# Fitting a nanobody to a DUF302 protein

The surface this nanobody covers is a spread of β-strands and adjoining loops, where aromatic and aliphatic side chains lie among charged, mostly acidic ones. It belongs to the target, a DUF302 domain-containing protein from Caldilineaceae.

Target sequence: MDVASFIEETLLGLAGIPQIVDSMVNVEGPVADGFGFVDDALYLRFYFNERTGTTAFALIQSDERVWGIDCDNRRGWHLHPVDAAQRHEPSDPKTIGEIMGLIAAALEAIVSSAS

Starting nanobody: QVQLVESGGGSVQAGGSLRLSCAASGNTLSNMIMGWFRQAPGKEREGVAALIVKYGRAYYADSVKGRFTVSLDNAKNTVYLQMNSLKPEDTALYYCAAKNLNDPGGDSLFSGMDYWGQGTQVTVSA

Predicted starting complex, target first:
Amino acid sequence: MDVASFIEETLLGLAGIPQIVDSMVNVEGPVADGFGFVDDALYLRFYFNERTGTTAFALIQSDERVWGIDCDNRRGWHLHPVDAAQRHEPSDPKTIGEIMGLIAAALEAIVSSAS
Amino acid sequence: QVQLVESGGGSVQAGGSLRLSCAASGNTLSNMIMGWFRQAPGKEREGVAALIVKYGRAYYADSVKGRFTVSLDNAKNTVYLQMNSLKPEDTALYYCAAKNLNDPGGDSLFSGMDYWGQGTQVTVSA
């Protein structure tokens, strides 16, 4: 996967998540990173390096990671679940579309618990 | 390499205002996240405001929302923190910090800062 494909698939996925009201992406060489904003306390942070394959998505609430999924050459794919975001659970490889589904589910859990 | 120098600290009474400046040198700020941090005596350093420079988007800690505003002067390569309605609890050493927008080491806007200033003291008396 290259940076252009990562961006296209990520932005398409974010557009389908109703809690995400704004997004931004930055590209520098082989690296794409960006944000999907939910509100003034909760946002998605994402990163992709096409040279290394490093991929990360994290939901940040009040300056703490409350959910994440990432992949690097050392550990492979792993999950930081909503109830234990500091824990590294091994995960199967995910497509960007599958990750968008996981983000939507995590956001439903986080936003619904605030009501 | 980026070097950051803060200024504008001082003493004010509660309800007063101060504007801190963070002058950057050595690199442009266009691909950076700029942060303001503070550390009160006996407390851990905490993030108070961050600016995604390329997009002009700011983020604030709950304790300062509505009172503090971060801004940028591109021509001077300088980030400002406007602090209004100051409270004694805002008393701290204030730091400017920066990281590259594409830094894989930070998940939050306030984590993984690569460059730090020396700090400027703000004292708010009752």
């Amino acid at each position: 996967m290259d940076v252009a494909s990562f961006i296209e698939e990520t932005l398409l996925g974010l557009a389908g998540i109703p809690q995400i009201v704004d997004s931004m992406v930055n590209v520098e060489g082989p690296v794409a990173d960006g944000f999907g904003f939910v509100d003034d306390a909760l946002y998605l942070r994402f990163y992709f390096n096409e040279r290394t394959g490093t991929t990360a998505f994290a939901l940040i609430q009040s300056d703490e990671r409350v959910w994440g999924i990432d992949c690097d050459n050392r550990r492979g794919w792993h999950l930081h679940p909503v109830d234990a975001a500091q824990r590294h659970e091994p995960s199967d490889p995910k497509t960007i579309g599958e990750i968008m589904g996981l983000i939507a589910a995590a956001l439903e859990a986080i936003v619904s618990s605030a009501s | 390499q980026v070097q950051l120098v803060e200024s504008g600290g001082g003493s004010v009474q509660a309800g007063g205002s101060l504007r801190l400046s963070c002058a950057a040198s050595g690199n442009t700020l266009s691909n950076m996240i700029m942060g303001w941090f503070r550390q009160a005596p006996g407390k851990e350093r905490e993030g108070v405001a961050a600016l995604i420079v390329k997009y002009g988007r700011a983020y604030y800690a709950d304790s300062v929302k509505g009172r503090f505003t971060v801004s940028l002067d591109n021509a001077k390569n300088t980030v400002y923190l406007q602090m209004n309605s100051l409270k004694p609890e805002d008393t701290a050493l204030y730091y400017c910090a920066a990281k590259n927008l594409n830094d894989p080491g930070g998940d939050s806007l306030f984590s993984g800062m690569d460059y730090w200033g020396q700090g400027t003291q703000v004292t708010v008396s009752a």

All structures and binding changes here are computed, not measured. Each trial makes substitutions in the best nanobody so far, called the template, and is judged against it. Residues are numbered sequentially along each chain, not by an antibody scheme.

## 1. Asn100→Arg + Asp107→Pro + Ser108→Thr

Would one expect these CDR3 substitutions to weaken binding?

Prediction: No, better binding is expected, and the variant becomes the template.

The starting nanobody cannot be placed reliably on the target, but this one can. Its Arg100 forms a salt bridge with target Glu28. Pro107 rests on target Ile60 and hydrogen-bonds through its backbone to target Arg45, while Thr108 lies against target Ile60 and Asp63. The substitutions arrive together, so they share the credit.

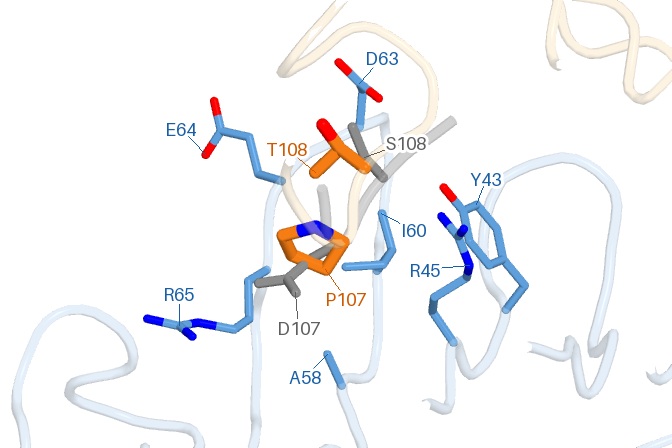
Ser108→Thr and Asp107→Pro, with old side chains in gray, new ones in orange, and target residues including Arg45, Ile60 and Asp63 in blue. Only one of the repeated predictions is pictured each time, with dashes for its possible hydrogen bonds; the text goes by what most predictions agree on, which may be fewer bonds.

## 2. Ile33→Pro + Thr108→Ser

Suppose both substitutions were present: would the nanobody be a poorer binder?

Prediction: Yes, a far poorer one. The template stays.

In the template, CDR1's Ile33 only grazes target Phe35 and Arg45, while Thr108 meets target Ile60 and Asp63. The variant has no dependable placement. Proline may distort the backbone, or serine may lack a useful methyl group.

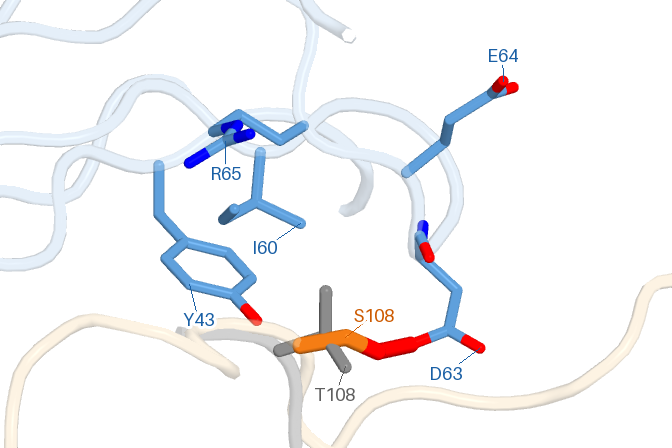
Thr108→Ser near target Ile60, Asp63 and Glu64.

## 3. Tyr55→Phe

What does Tyr55→Phe in CDR2 do to target engagement?

Prediction: Engagement is probably stronger, and Phe55 is carried forward.

Tyrosine touches target Met24 and hydrogen-bonds to the backbone of target Val25. Phenylalanine gives up that bond but nestles against target Met24, Val25 and Phe35, and binder Lys54 gains contact with target Asn26. This largely nonpolar patch seems to suit a ring without a hydroxyl.

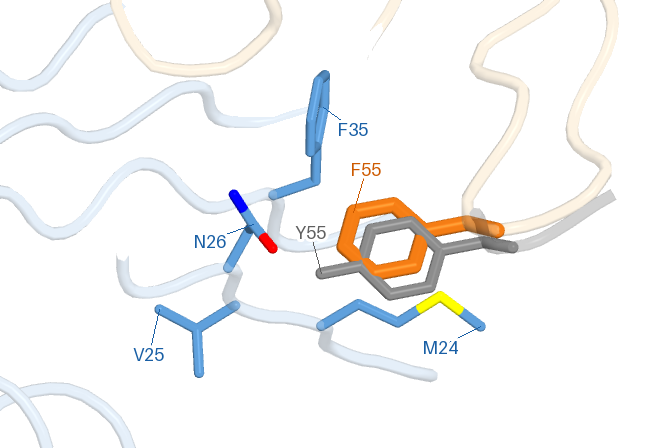
Tyr55→Phe with target Met24, Val25, Asn26 and Phe35.

## 4. Phe110→Leu

Does binding rise after Phe110→Leu in CDR3?

Prediction: No, it falls, so Phe110 remains.

Both residues lean on target Asp63, but only phenylalanine also makes a backbone hydrogen bond to it. Binder Tyr59 shifts too, leaving target Phe37, Asp40 and Tyr43 for Ser62 and Asp63. The ring may help hold the loop's backbone in bonding position.

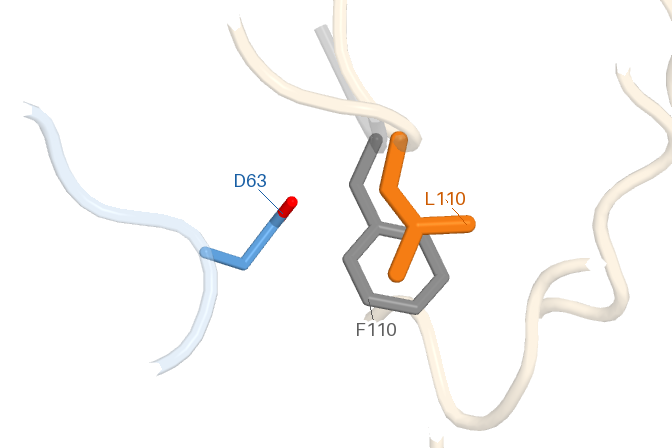
Phe110→Leu beside target Asp63.

## 5. Pro107→Asp

Will Pro107→Asp let the nanobody engage the target more strongly?

Prediction: No, less strongly. Proline is kept.

In this comparison, either residue only brushes target Arg45 and Ile60, and binder Lys99 even moves away from the like charge of Arg45. The contacts therefore do not explain the result. Proline's value may lie in stiffening CDR3.

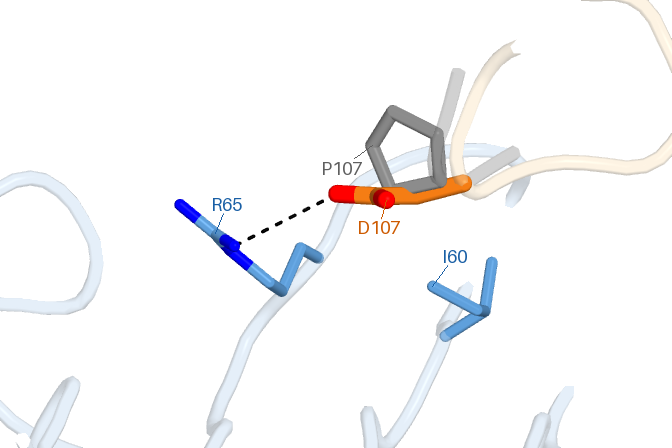
Pro107→Asp with target Ile60 and Arg65.

## 6. Asn31→Ala + Asn102→Trp

Would one anticipate this variant binding less well than the template?

Prediction: Yes, much weaker binding is anticipated, and neither substitution is kept.

CDR3's Asn102 hydrogen-bonds to target Asn26 and Val31 and fits against target Glu28 and Asp33. Tryptophan merely skims this area, perhaps because it is too large to settle in. CDR1 position 31 is peripheral before and after, though its part cannot be ruled out.

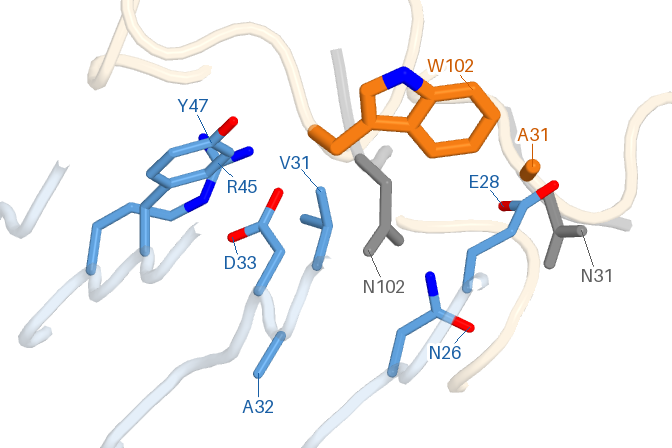
Asn102→Trp and Asn31→Ala with target Asn26, Glu28, Val31 and Asp33.

## 7. Arg100→Lys + Asn102→Glu + Pro107→Gln

With these substitutions in CDR3, would the nanobody become a poorer binder?

Prediction: Yes, a much poorer one. The template is unchanged.

No reliable complex emerges. Glu102 would put negative charge near target Glu28 and Asp33, lysine might not reproduce Arg100's salt bridge to Glu28, and glutamine lacks proline's rigidity. Any of these could contribute.

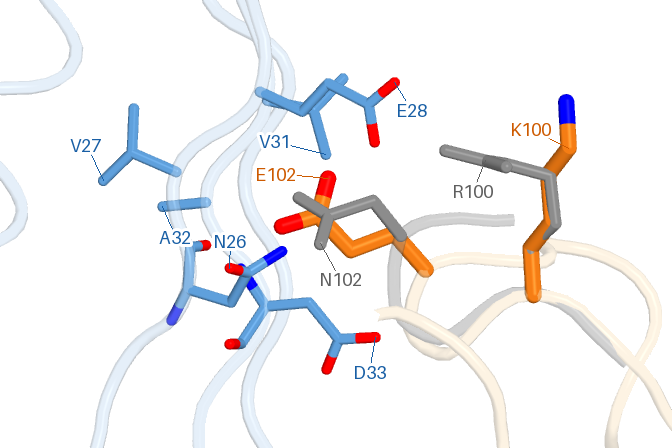
Asn102→Glu and Arg100→Lys, laid onto the template's pose, near target Asn26, Glu28 and Asp33.

## 8. Leu101→Met + Thr108→Phe + Leu109→Ile

What follows for target engagement from these CDR3 substitutions?

Prediction: Probably far weaker engagement, so all are dropped.

In the template, Leu101 sits on target Asn26 and Phe35, Leu109 on target Phe35 and Tyr43, and Thr108 on target Ile60, Asp63 and Glu64. The latter two also hydrogen-bond to Asp63. The variant finds no convincing fit, which suggests that shape matters here as well as hydrophobicity.

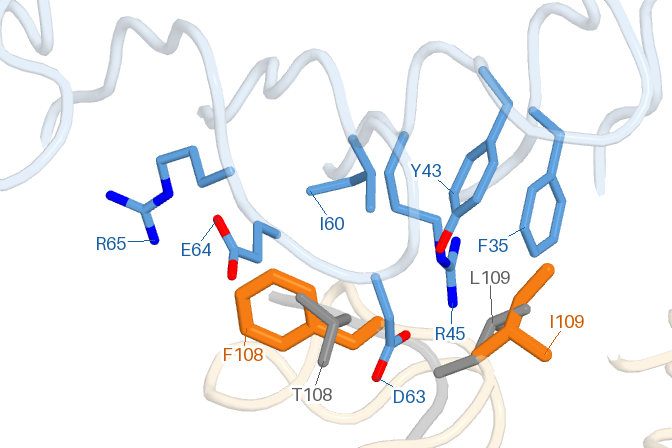
Thr108→Phe and Leu109→Ile with target Phe35, Tyr43, Ile60 and Asp63.

## 9. Leu101→Pro

Does Leu101→Pro raise binding?

Prediction: No, binding falls sharply, and leucine stays.

This substitution alone leaves the nanobody's placement uncertain. Proline removes the side chain that reaches target Asn26 and Phe35, and it restricts the backbone, perhaps in a shape this part of CDR3 cannot accommodate.

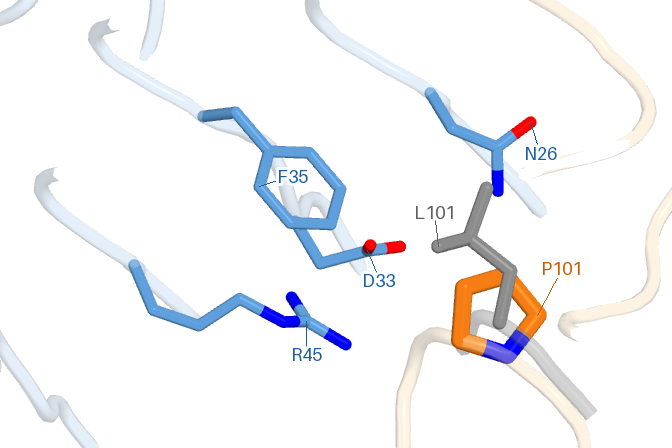
Leu101→Pro with target Asn26, Asp33, Phe35 and Arg45.

## 10. Arg57→Ile + Leu101→Arg

Will this pair make the nanobody hold the target more strongly?

Prediction: No, far less strongly. The template stands.

In CDR2, Ile57 keeps contact with target Phe37 and adds Met24, but forfeits the salt bridge to target Asp22. Arg101 retains leucine's partners, pairs with target Asp33 and makes a backbone hydrogen bond to target Arg45. Meanwhile, binder Lys54 loses target Asn26, and binder Tyr59 loses Phe37. The new CDR3 bonds apparently fail to offset the disruption in CDR2.

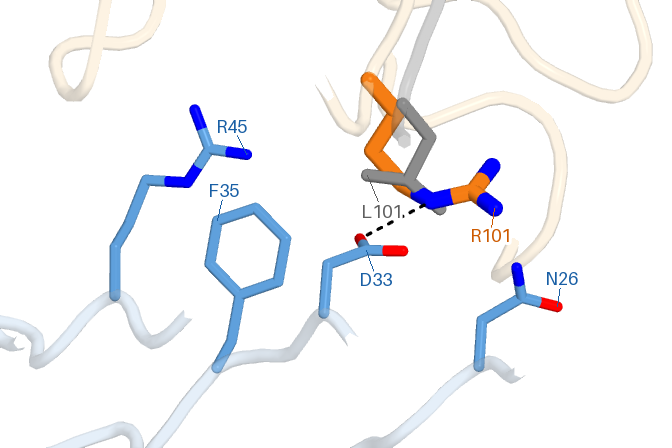
Leu101→Arg with target Asn26, Asp33, Phe35 and Arg45.

## 11. Asp103→Ser + Gly106→Ser

Should one expect weaker binding with these serines in CDR3?

Prediction: No, better binding is expected, and both join the template.

Neither original residue has a steady target contact. Ser103 now lightly touches target Tyr47, as Ser106 does target Arg45. Binder Phe55 also settles onto target Asn26, and binder Pro107 onto Arg45. The benefit may come from loop shape, or from removing a negative charge near an acidic surface.

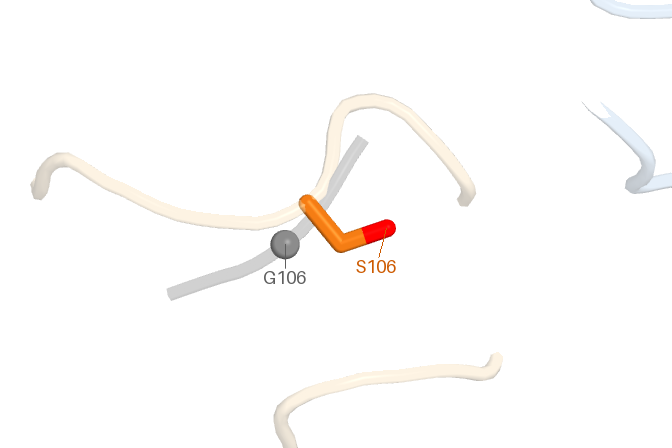
Gly106→Ser, with no target residue near enough to draw.

## 12. Ile52→Phe

Suppose CDR2 carried Ile52→Phe: would this be a poorer binder?

Prediction: Yes, by a wide margin. Isoleucine is retained.

Either side chain lies against target Phe35 and Phe37, but with phenylalanine present, binder Leu109 loses its contact with Phe35. The larger ring may crowd the nonpolar cluster where CDR2 and CDR3 meet.

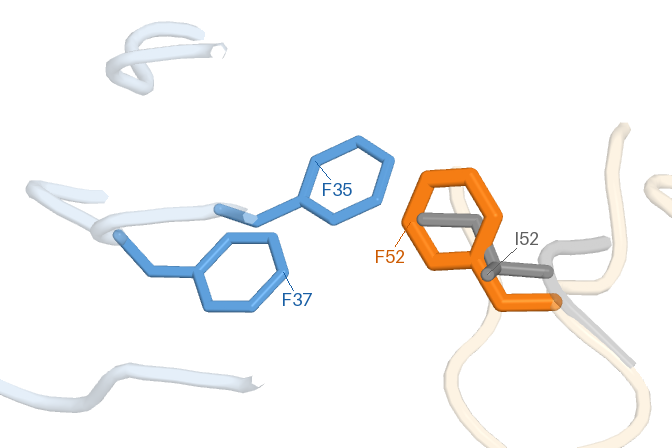
Ile52→Phe beside target Phe35 and Phe37.

## 13. Leu101→Trp

How does Leu101→Trp affect target engagement?

Prediction: It probably weakens greatly, so leucine remains.

Tryptophan still covers target Asn26 and Phe35, and adds hydrogen bonds with target Asp33 and Arg45. However, binder Phe55 comes away from Asn26 and Phe35, and binder Asn102 loses its bond to the Asn26 backbone. As with arginine here, a large residue seems to gain contacts at CDR2's expense.

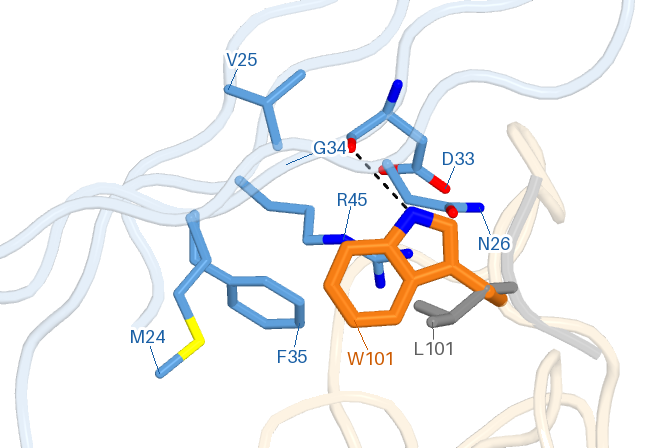
Leu101→Trp with target residues including Asn26, Asp33, Phe35 and Arg45.

## 14. Phe55→Tyr

Does binding increase with Phe55→Tyr?

Prediction: No, it decreases, and Phe55 stays.

Tyrosine regains its hydrogen bond to the target's Val25 backbone but gives up packing against target Val25, Asn26 and Phe35. Binder Lys54 also stops resting on Asn26. This mirrors trial 3 and suggests that a snug ring is worth more than that bond.

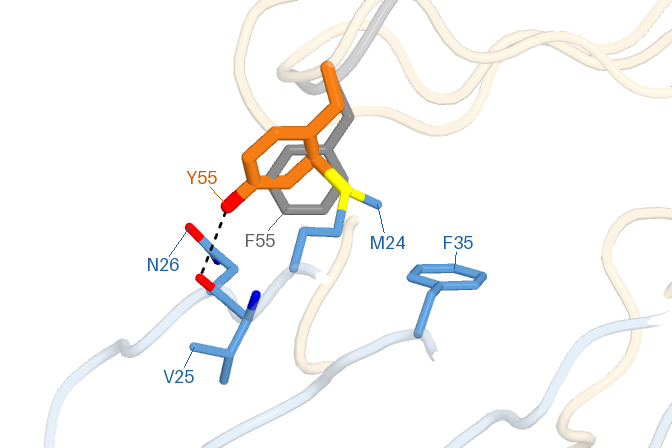
Phe55→Tyr with target Met24, Val25, Asn26 and Phe35.

## 15. Ser111→Gly

Will Ser111→Gly in CDR3 let the nanobody engage more strongly?

Prediction: Yes, more strongly, and Gly111 enters the template.

Serine has no lasting contact, and glycine only just reaches target Asp63, while binder Leu109 loses its packing against target Tyr43. The contacts offer no clear explanation, though glycine may let the loop turn with less strain.

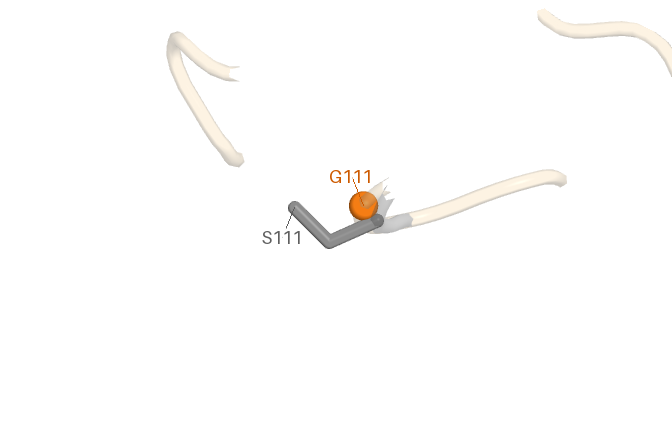
Ser111→Gly, with no target residue within drawing range.

## 16. Asn102→Ala + Pro107→Glu + Met113→Tyr

Would one anticipate weaker binding from these CDR3 substitutions?

Prediction: Yes, weaker binding is anticipated. None is carried forward.

Ala102 still touches target Glu28 and Val31 but lacks asparagine's hydrogen bonds. Glu107 trades a backbone bond to target Arg45 for a salt bridge with target Arg65, and position 113 makes no steady contact either way. Elsewhere, binder Phe55 loses target Phe35, and framework Lys65 loses its salt bridge to target Asp40. No single cause can be isolated.

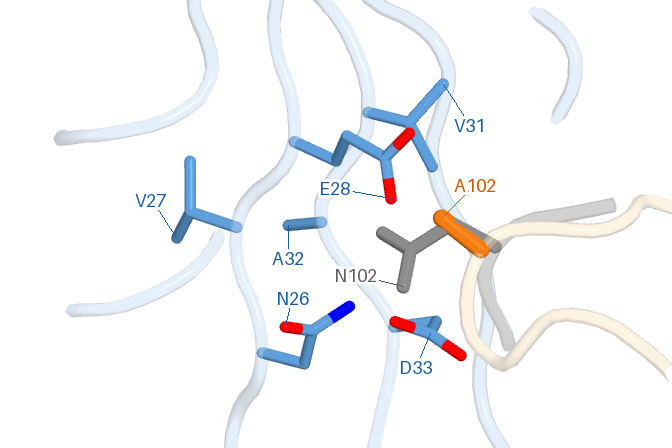
Asn102→Ala with target Asn26, Glu28, Val31 and Asp33.

## 17. Asn102→Gly

Suppose Asn102→Gly were present: would the nanobody be a poorer binder?

Prediction: No, about as good as before. The template keeps asparagine.

Of asparagine's contacts with target Asn26, Glu28, Val31 and Asp33, glycine preserves only the backbone hydrogen bond to Asp33. The side chain thus appears dispensable, unless glycine's flexibility compensates. Earlier setbacks involving this position may reflect bulk, charge or the accompanying substitutions.

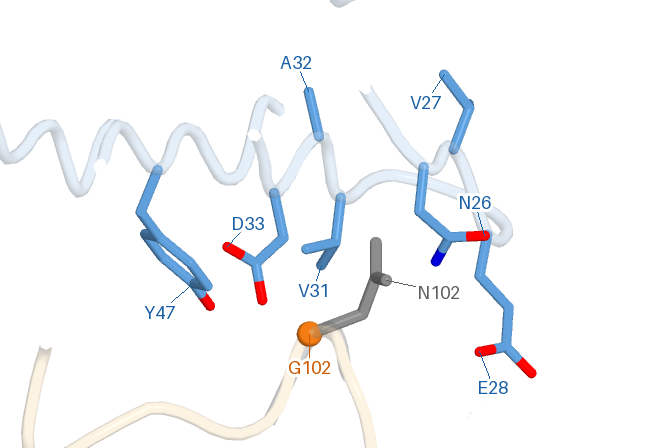
Asn102→Gly with target Asn26, Glu28, Val31 and Asp33.

## What this target wants

The best design is the template from trial 15, predicted to bind far better than the start. It carries Tyr55→Phe + Asn100→Arg + Asp103→Ser + Gly106→Ser + Asp107→Pro + Ser108→Thr + Ser111→Gly.

Final nanobody: QVQLVESGGGSVQAGGSLRLSCAASGNTLSNMIMGWFRQAPGKEREGVAALIVKFGRAYYADSVKGRFTVSLDNAKNTVYLQMNSLKPEDTALYYCAAKRLNSPGSPTLFGGMDYWGQGTQVTVSA

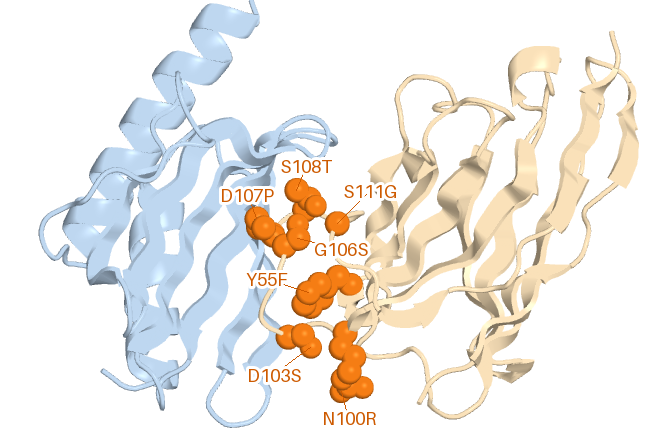
The whole final complex, with the target in pale blue, the nanobody in pale orange, and side chains that differ from the start as orange spheres.

The predictions favor a closely fitted nonpolar cluster around target Phe35, built from binder Ile52, Phe55, Leu101 and Leu109. Around it, binder Arg57, Lys65 and Arg100 pair with target Asp22, Asp40 and Glu28 respectively, although no trial tests these salt bridges singly.

In CDR3, they favor proline at 107 against target Arg45 and Ile60, phenylalanine at 110 beside target Asp63, and glycine at 111. Binder Thr108, Ser103 and Ser106 are supported only as parts of combinations, and position 102 accepts asparagine or glycine.

They argue against extra bulk at binder positions 52 and 101, proline at 101, a ring hydroxyl at 55, aspartate at 107 and leucine at 110. On this surface, a side chain that leaves its neighbors well seated tends to fare better in the predictions than one that adds bonds while displacing them.